The antibody Fv in this study covered a surface of a YlxP-like protein from Bacillota made up of several β-strands, the loops beside them and one side of a helix. This surface offered exposed backbone for hydrogen bonding, nonpolar side chains for packing and several acidic groups.

Target sequence: MIVLGMKVSFLIYHSYSLKDKRSVIKSIIKKTQNKFNVSISEVEAYDTINQGVLGIAVVSNNRIVCQQTLDQVIQEIEDNGEVEIHSIEREEL

Starting Fv: VH: QVQLVQSGAEVKKPGASVKVSCKASGYTFAFVSYHWVRQAPGQGLEWMGYIFPKLRKIKYNEKFKGKATMTSDTSASTAYMELSSLRSDDTAVYYCARPSLTGPFMAYWGQGTTVTVSS VL: DIVMTQSPSTLSASVGDRVTITCKASQSVLLFLAWYQQKPGKAPKLLISDAKKLQSGVPSRFSGSGSGTEFTLTISSLQPDDFATYFCQQKFARPRTFGQGTKLEIK

All structures and effects on binding came from a predictive model, so they are plausible estimates rather than measurements. Binder residues carry H: for the heavy chain or L: for the light, numbered sequentially along each, and target residues have no prefix. Each variant was made from the best design so far, the incumbent, and compared with it.

## Variant 1: H:F52Y

H:Phe52, in CDR-H2, lay against the target strand from Ile85 to Ile88. With tyrosine in its place, the design was far inferior by the score, and no reliable pose emerged. The site may have lacked room or a partner for the added hydroxyl.

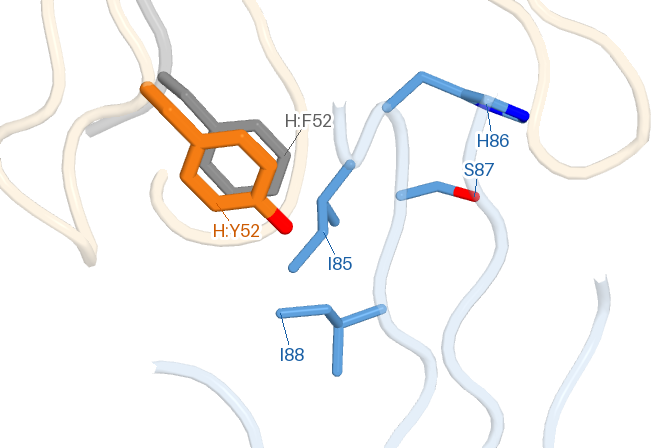
H:F52Y beside Ile85 to Ile88, with the old side chain gray, the new one orange and target residues blue. These views use one predicted model apiece and draw its polar contacts as dashes; the discussion ignores those that don't recur across predictions.

## Variant 2: H:P104K/L:D50N

H:Pro104 in CDR-H3 touched Leu11, Gln51 and His86, while L:Asp50 in CDR-L2 hydrogen-bonded to Gln51. The calculation disfavored this pair of swaps. Lysine found no stable contact, and asparagine only grazed Thr48 and Asn50. Either loss could have been responsible.

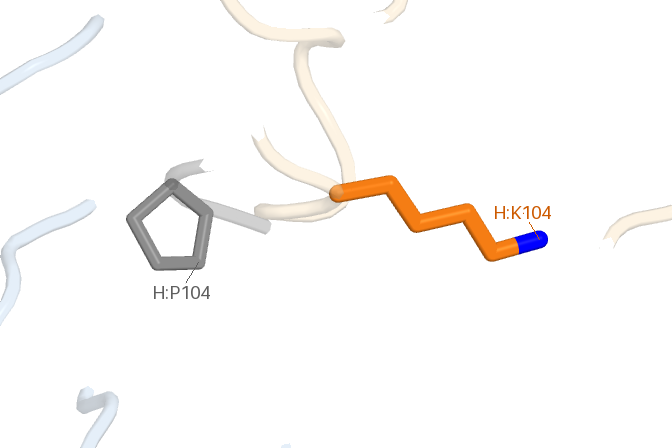
H:P104K, with the old binder laid onto the new pose and no target residue near enough to draw.

## Variant 3: H:V32Y/L:F32M

In the first CDR of each chain, H:Val32 rested on Ser87, and L:Phe32 on Ile49 and Asn50. The variant was superior by the score and became the incumbent. Tyrosine stayed on Ser87, and methionine met Leu11 and Asn50. Elsewhere, H:Tyr50 gained a hydrogen bond to Glu84, and H:Ser100 and H:Leu101 engaged Ser87, although some contacts lapsed, including a backbone bond from L:Phe92 to His14. The Fv may have settled better along the strand, but neither swap could be credited alone.

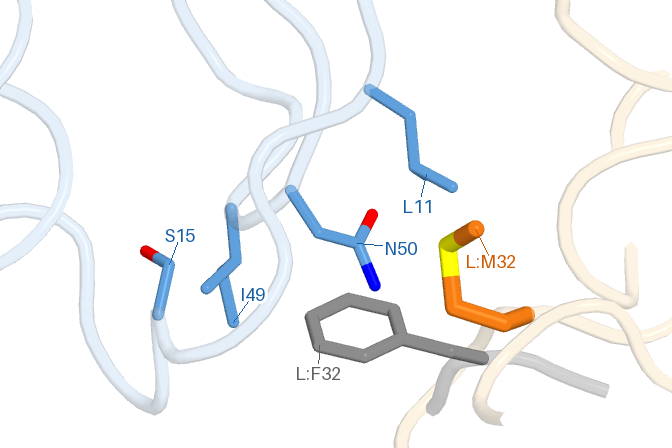
L:F32M with Leu11, Ser15, Ile49 and Asn50.

## Variant 4: H:P99H/L:R94W

H:Pro99 in CDR-H3 leaned on His86; L:Arg94 in CDR-L3 hydrogen-bonded to Tyr13 and formed a salt bridge with Glu84. Replacing both was strongly disfavored by the calculation. Histidine still touched His86, but tryptophan merely lay against Glu84, and CDR-H3 lost contacts with Ser87. The missing charge pair was a plausible cause, though not separable from the proline swap.

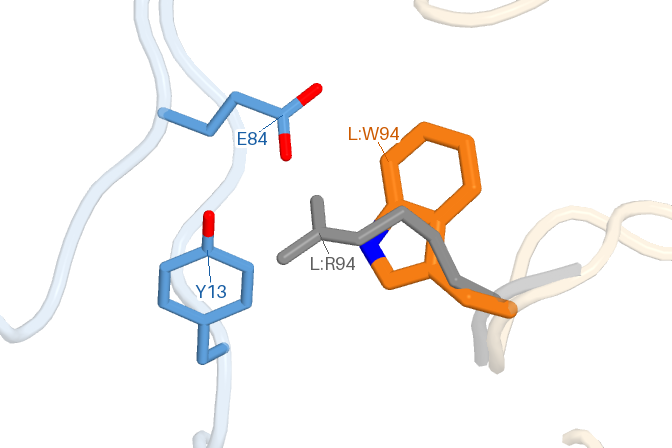
L:R94W with Tyr13 and Glu84.

## Variant 5: H:Y50G/L:R96K

Both original residues held Glu84: H:Tyr50 by packing and a hydrogen bond, and L:Arg96, which also bonded to Tyr13, by a salt bridge. By the score, the result was far inferior. Lysine preserved both interactions of the arginine, whereas glycine made no lasting contact, and CDR-H3 again loosened from Ser87. Suspicion therefore fell mainly on the loss of tyrosine.

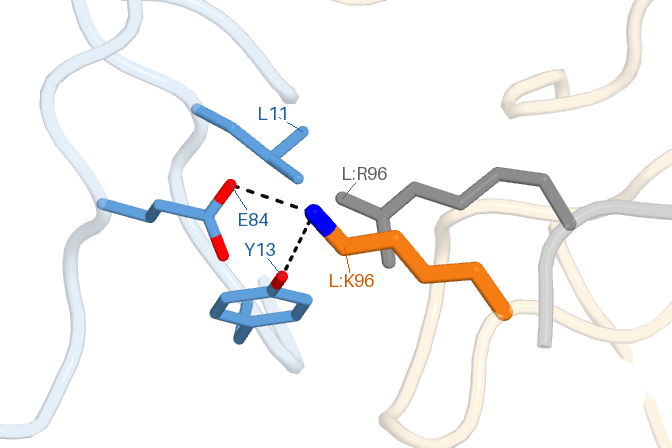
L:R96K with Leu11, Tyr13 and Glu84.

## Variant 6: H:S100Y

H:Ser100 tied CDR-H3 to Ser87 through a backbone hydrogen bond. Tyrosine here was disfavored by the calculation. It only brushed His86 and Ser87, and the bond disappeared. The bulky ring probably shifted the loop, at a cost that new contacts from H:Ser33 and H:Phe52 did not repay.

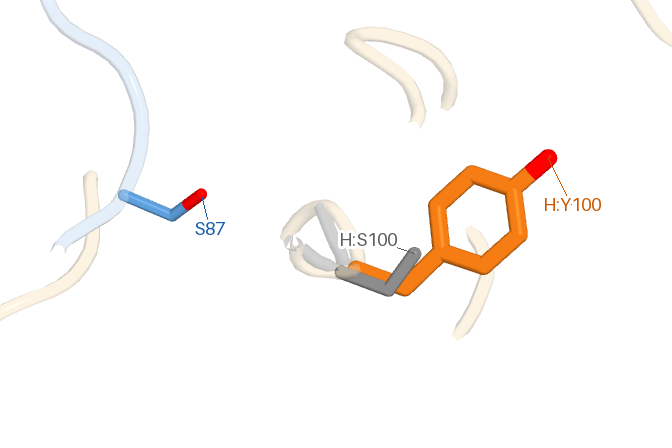
H:S100Y beside Ser87.

## Variant 7: H:S100T

The same serine, bonded to Ser87, was next exchanged for threonine. The score was essentially unchanged, and the incumbent stayed. Threonine kept the backbone bond, suggesting that the position could accommodate an extra methyl group.

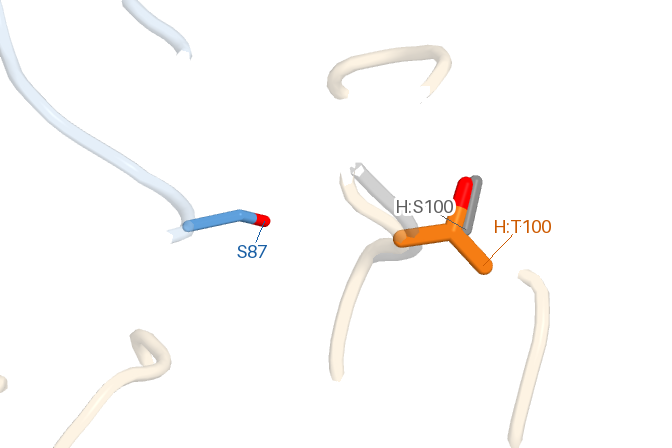
H:S100T beside Ser87.

## Variant 8: H:F31R/H:L101I

H:Phe31 in CDR-H1 paired backbone to backbone with Ile88 and lay against Ile88 and Arg90. H:Leu101 in CDR-H3 covered Lys7, Ser9, Ser87 and Glu89, with a backbone bond to Ser9. The calculation heavily disfavored the double swap and could not place the Fv with confidence. Repulsion between arginine and Arg90 was one possible reason, and a poor fit of β-branched isoleucine another.

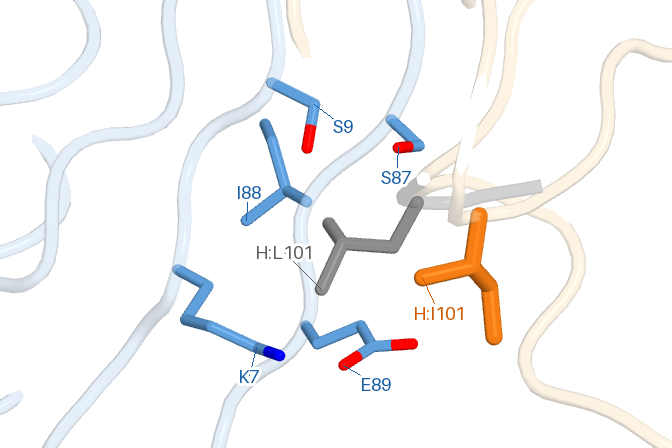
H:L101I with Lys7, Ser9, Ser87, Ile88 and Glu89.

## Variant 9: H:P104R

Arginine replaced H:Pro104, which in this incumbent rested on Leu11. The variant proved far inferior by the score. No dependable pose was available to interpret, but a long, charged side chain presumably suited this nonpolar contact poorly.

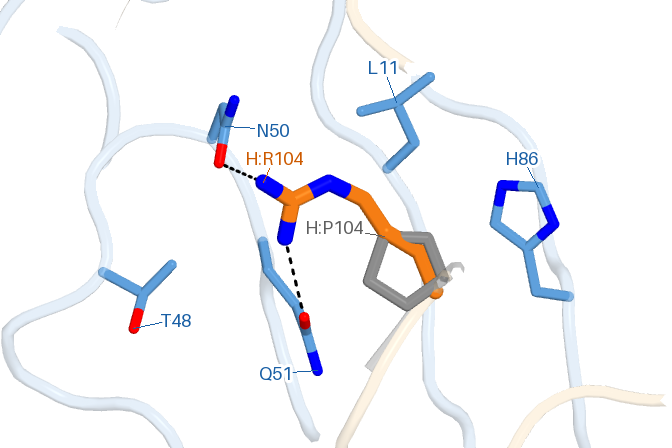
H:P104R with Leu11, Thr48, Asn50, Gln51 and His86.

## Variant 10: H:S33R

H:Ser33 in CDR-H1 shared a main-chain hydrogen bond with His86. The swap to arginine was strongly disfavored by the calculation. Yet arginine retained that bond, packed against Glu84 and His86, formed a salt bridge with Glu84 and bonded to the backbone of Ile85. These contacts did not explain the outcome; crowding near Glu84, already paired with two light-chain arginines, was one possibility.

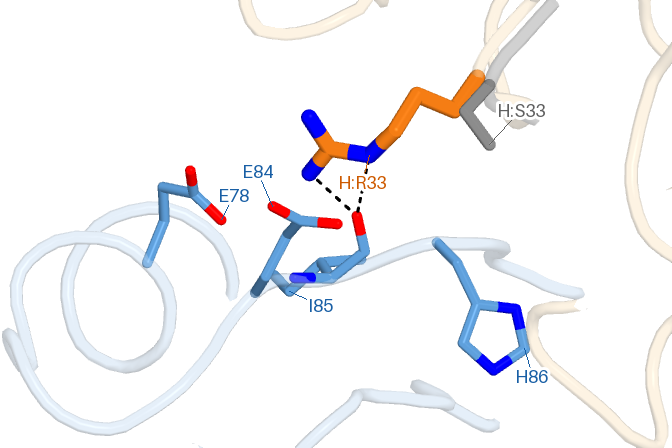
H:S33R with Glu78, Glu84, Ile85 and His86.

## Variant 11: H:L101H

Histidine took the place of H:Leu101, which spanned Lys7, Ser9, Ser87 and Glu89. This design was inferior by the score. Histidine kept the backbone bond to Ser9 and added a hydrogen bond to Glu89, but its packing shrank to Glu89 alone. A polar bond apparently did not make up for broad coverage of the strands.

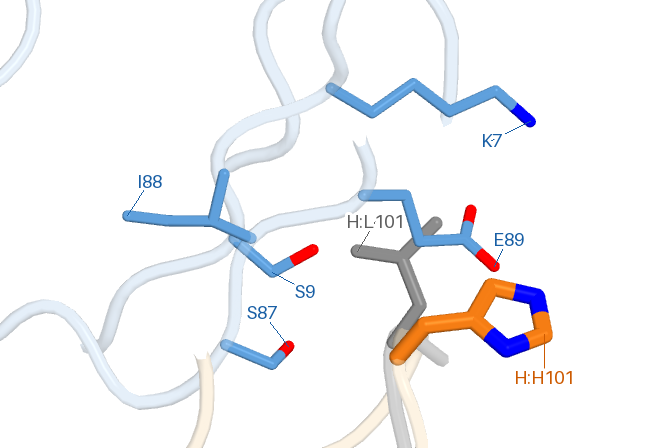
H:L101H with Lys7, Ser9, Ser87, Ile88 and Glu89.

## Variant 12: H:L101F

H:Leu101, lying across the same patch, was then changed to phenylalanine. The calculation favored the swap, making this the new incumbent. The ring kept all of leucine's contacts and also reached Val8, Val53 and Ile88. A larger nonpolar surface probably filled the site more completely than either leucine or the smaller, polar histidine ring.

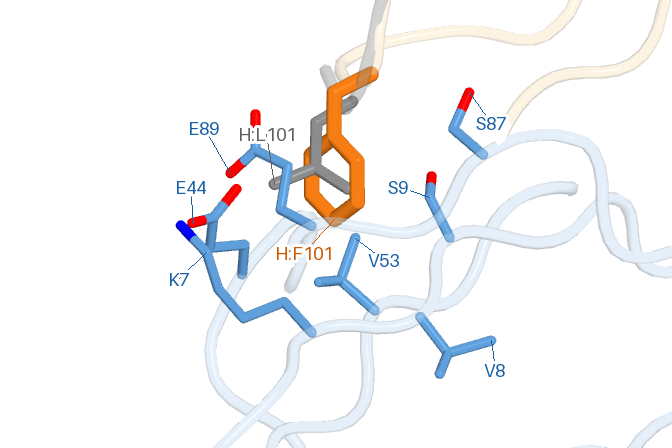
H:L101F with Lys7, Val8, Ser9, Glu44, Val53, Ser87 and Glu89.

## Variant 13: H:F31Y/H:T102E

H:Phe31 contacted Ile88 and Arg90, and H:Thr102 in CDR-H3 made a backbone hydrogen bond to Gln51. The variant scored about level with the incumbent and was not carried forward. Both new residues reproduced the old contacts, probably because one kept an aromatic ring and the other interaction depended little on the side chain.

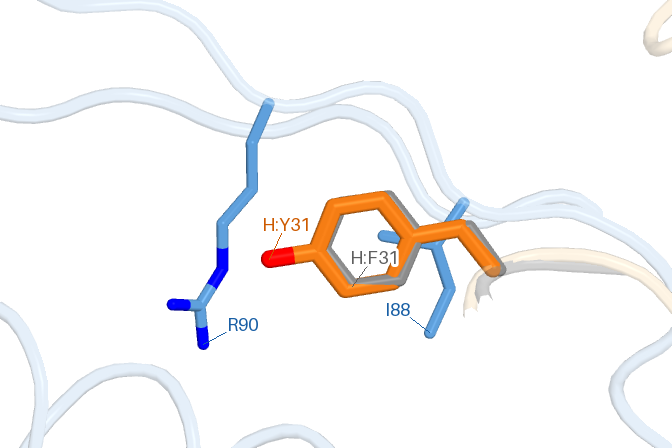
H:F31Y with Ile88 and Arg90.

## Variant 14: H:S33R/L:L30I

H:Ser33 still paired with the His86 backbone, while L:Leu30 in CDR-L1 touched Tyr16. By the score, the combination was far inferior. Isoleucine maintained the Tyr16 contact, and arginine again added interactions with Glu84, Ile85 and His86. Given its effect alone in variant 10, arginine was the likely cause.

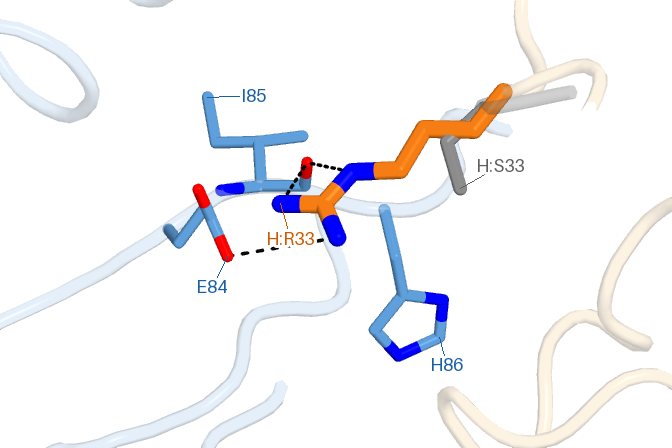
H:S33R with Glu84, Ile85 and His86.

## Variant 15: H:P104V

H:Pro104, against Leu11, gave way to the similarly sized valine. The calculation disfavored the change. Valine touched both Leu11 and Gln51, but H:Ser100 lost its backbone bond to Ser87. Together with the lysine and arginine variants, this suggested that proline mattered for shaping CDR-H3 as well as for packing.

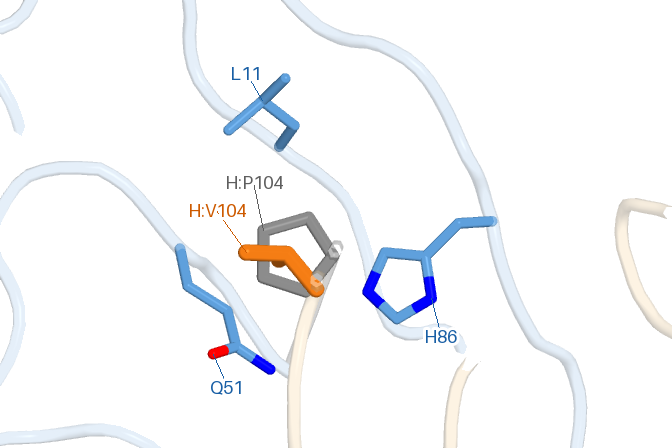
H:P104V with Leu11, Gln51 and His86.

## Variant 16: L:K91A

L:Lys91 in CDR-L3 lay against Leu11 and was cut back to alanine. Far superior by the score, this variant became the incumbent. Alanine only skimmed Leu11 and Tyr13, but H:Lys54 and H:Leu55 gained packing on Asp71 and Ile74 in the helix, as did H:Pro104 on Gln51. Meanwhile L:Leu30 eased off Tyr16, and hydrogen bonds from H:Thr102 to Gln51 and from L:Arg96 to Tyr13 lapsed. Removing a long, charged side chain from beside a leucine may have spared a desolvation cost and let the Fv seat better.

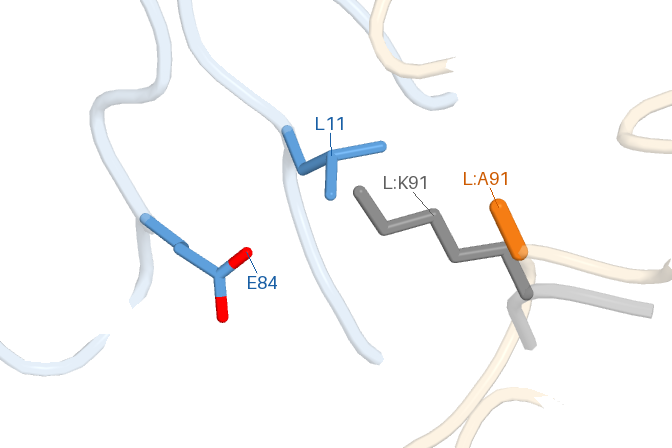
L:K91A with Leu11 and Glu84.

## Variant 17: H:F52T

Threonine replaced H:Phe52, which now covered Ile85, His86 and Ile88. The swap was sharply disfavored by the calculation. Threonine scarcely reached Ile85, and packing on Asp71 and light-chain contacts with Gln51 were also lost. Since tyrosine had fared badly too, the site seemed to require a ring without a polar tip.

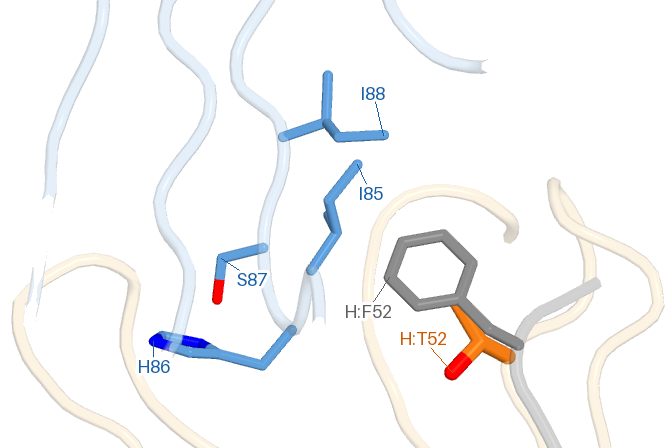
H:F52T with Ile85, His86, Ser87 and Ile88.

## Variant 18: H:G103A/L:L30F

Both original residues made only glancing contacts: H:Gly103 with Gln51 and His86, and L:Leu30 with Ser15, Tyr16, Ile49 and Asn50. The calculation was about indifferent to the swaps, so the incumbent stood. Alanine remained marginal, phenylalanine settled on Tyr16 and Ile49, and L:Lys53 gained a salt bridge with Asp47. These additions may have been worth little, or the swaps may have offset each other.

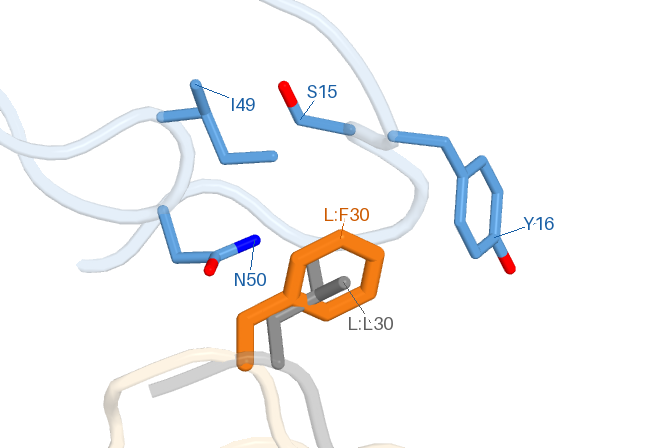
L:L30F with Ser15, Tyr16, Ile49 and Asn50.

## The resulting design and its interface

Variant 16 was the best overall, carrying H:V32Y/H:L101F/L:F32M/L:K91A. It was far superior to the start by the score, and its interface was predicted with confidence.

Final Fv: VH: QVQLVQSGAEVKKPGASVKVSCKASGYTFAFYSYHWVRQAPGQGLEWMGYIFPKLRKIKYNEKFKGKATMTSDTSASTAYMELSSLRSDDTAVYYCARPSFTGPFMAYWGQGTTVTVSS VL: DIVMTQSPSTLSASVGDRVTITCKASQSVLLMLAWYQQKPGKAPKLLISDAKKLQSGVPSRFSGSGSGTEFTLTISSLQPDDFATYFCQQAFARPRTFGQGTKLEIK

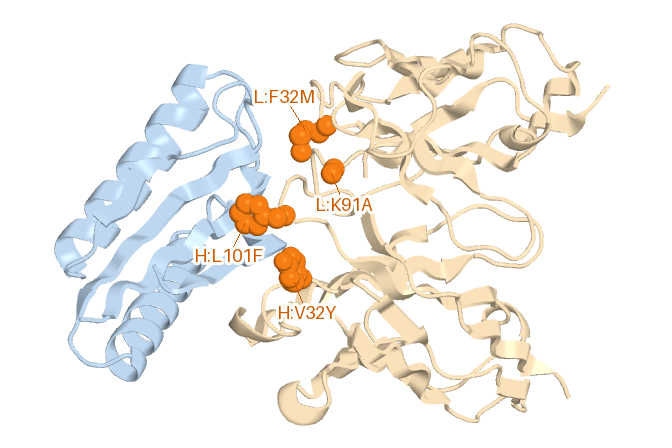
The final complex, with the target pale blue, the binder pale orange and side chains that differ from the start as orange spheres.

The predictions favored a binder that followed the strand from Glu84 to Arg90, with backbone hydrogen bonds at H:31, H:33 and H:100. They preferred phenylalanine at H:52 and H:101, serine over arginine at H:33, a small residue at H:100 and proline at H:104. Beside Leu11, alanine at L:91 was much preferred to lysine. Either phenylalanine or tyrosine appeared acceptable at H:31, and H:Tyr32 and L:Met32 were favored as a pair.

In the favored model, H:Tyr50, L:Arg94 and L:Arg96 surrounded Glu84, though they were varied only in double swaps. H:Lys54 and H:Lys57, never varied, paired with Asp71 and Glu78. The predictions argued against long cationic side chains at H:33, H:104 and L:91, polar replacements for the two packing phenylalanines, and bulk at H:100. Extra contacts alone did not ensure better predicted binding, which appeared to depend more on well-fitted nonpolar packing around intact backbone bonds to the strand.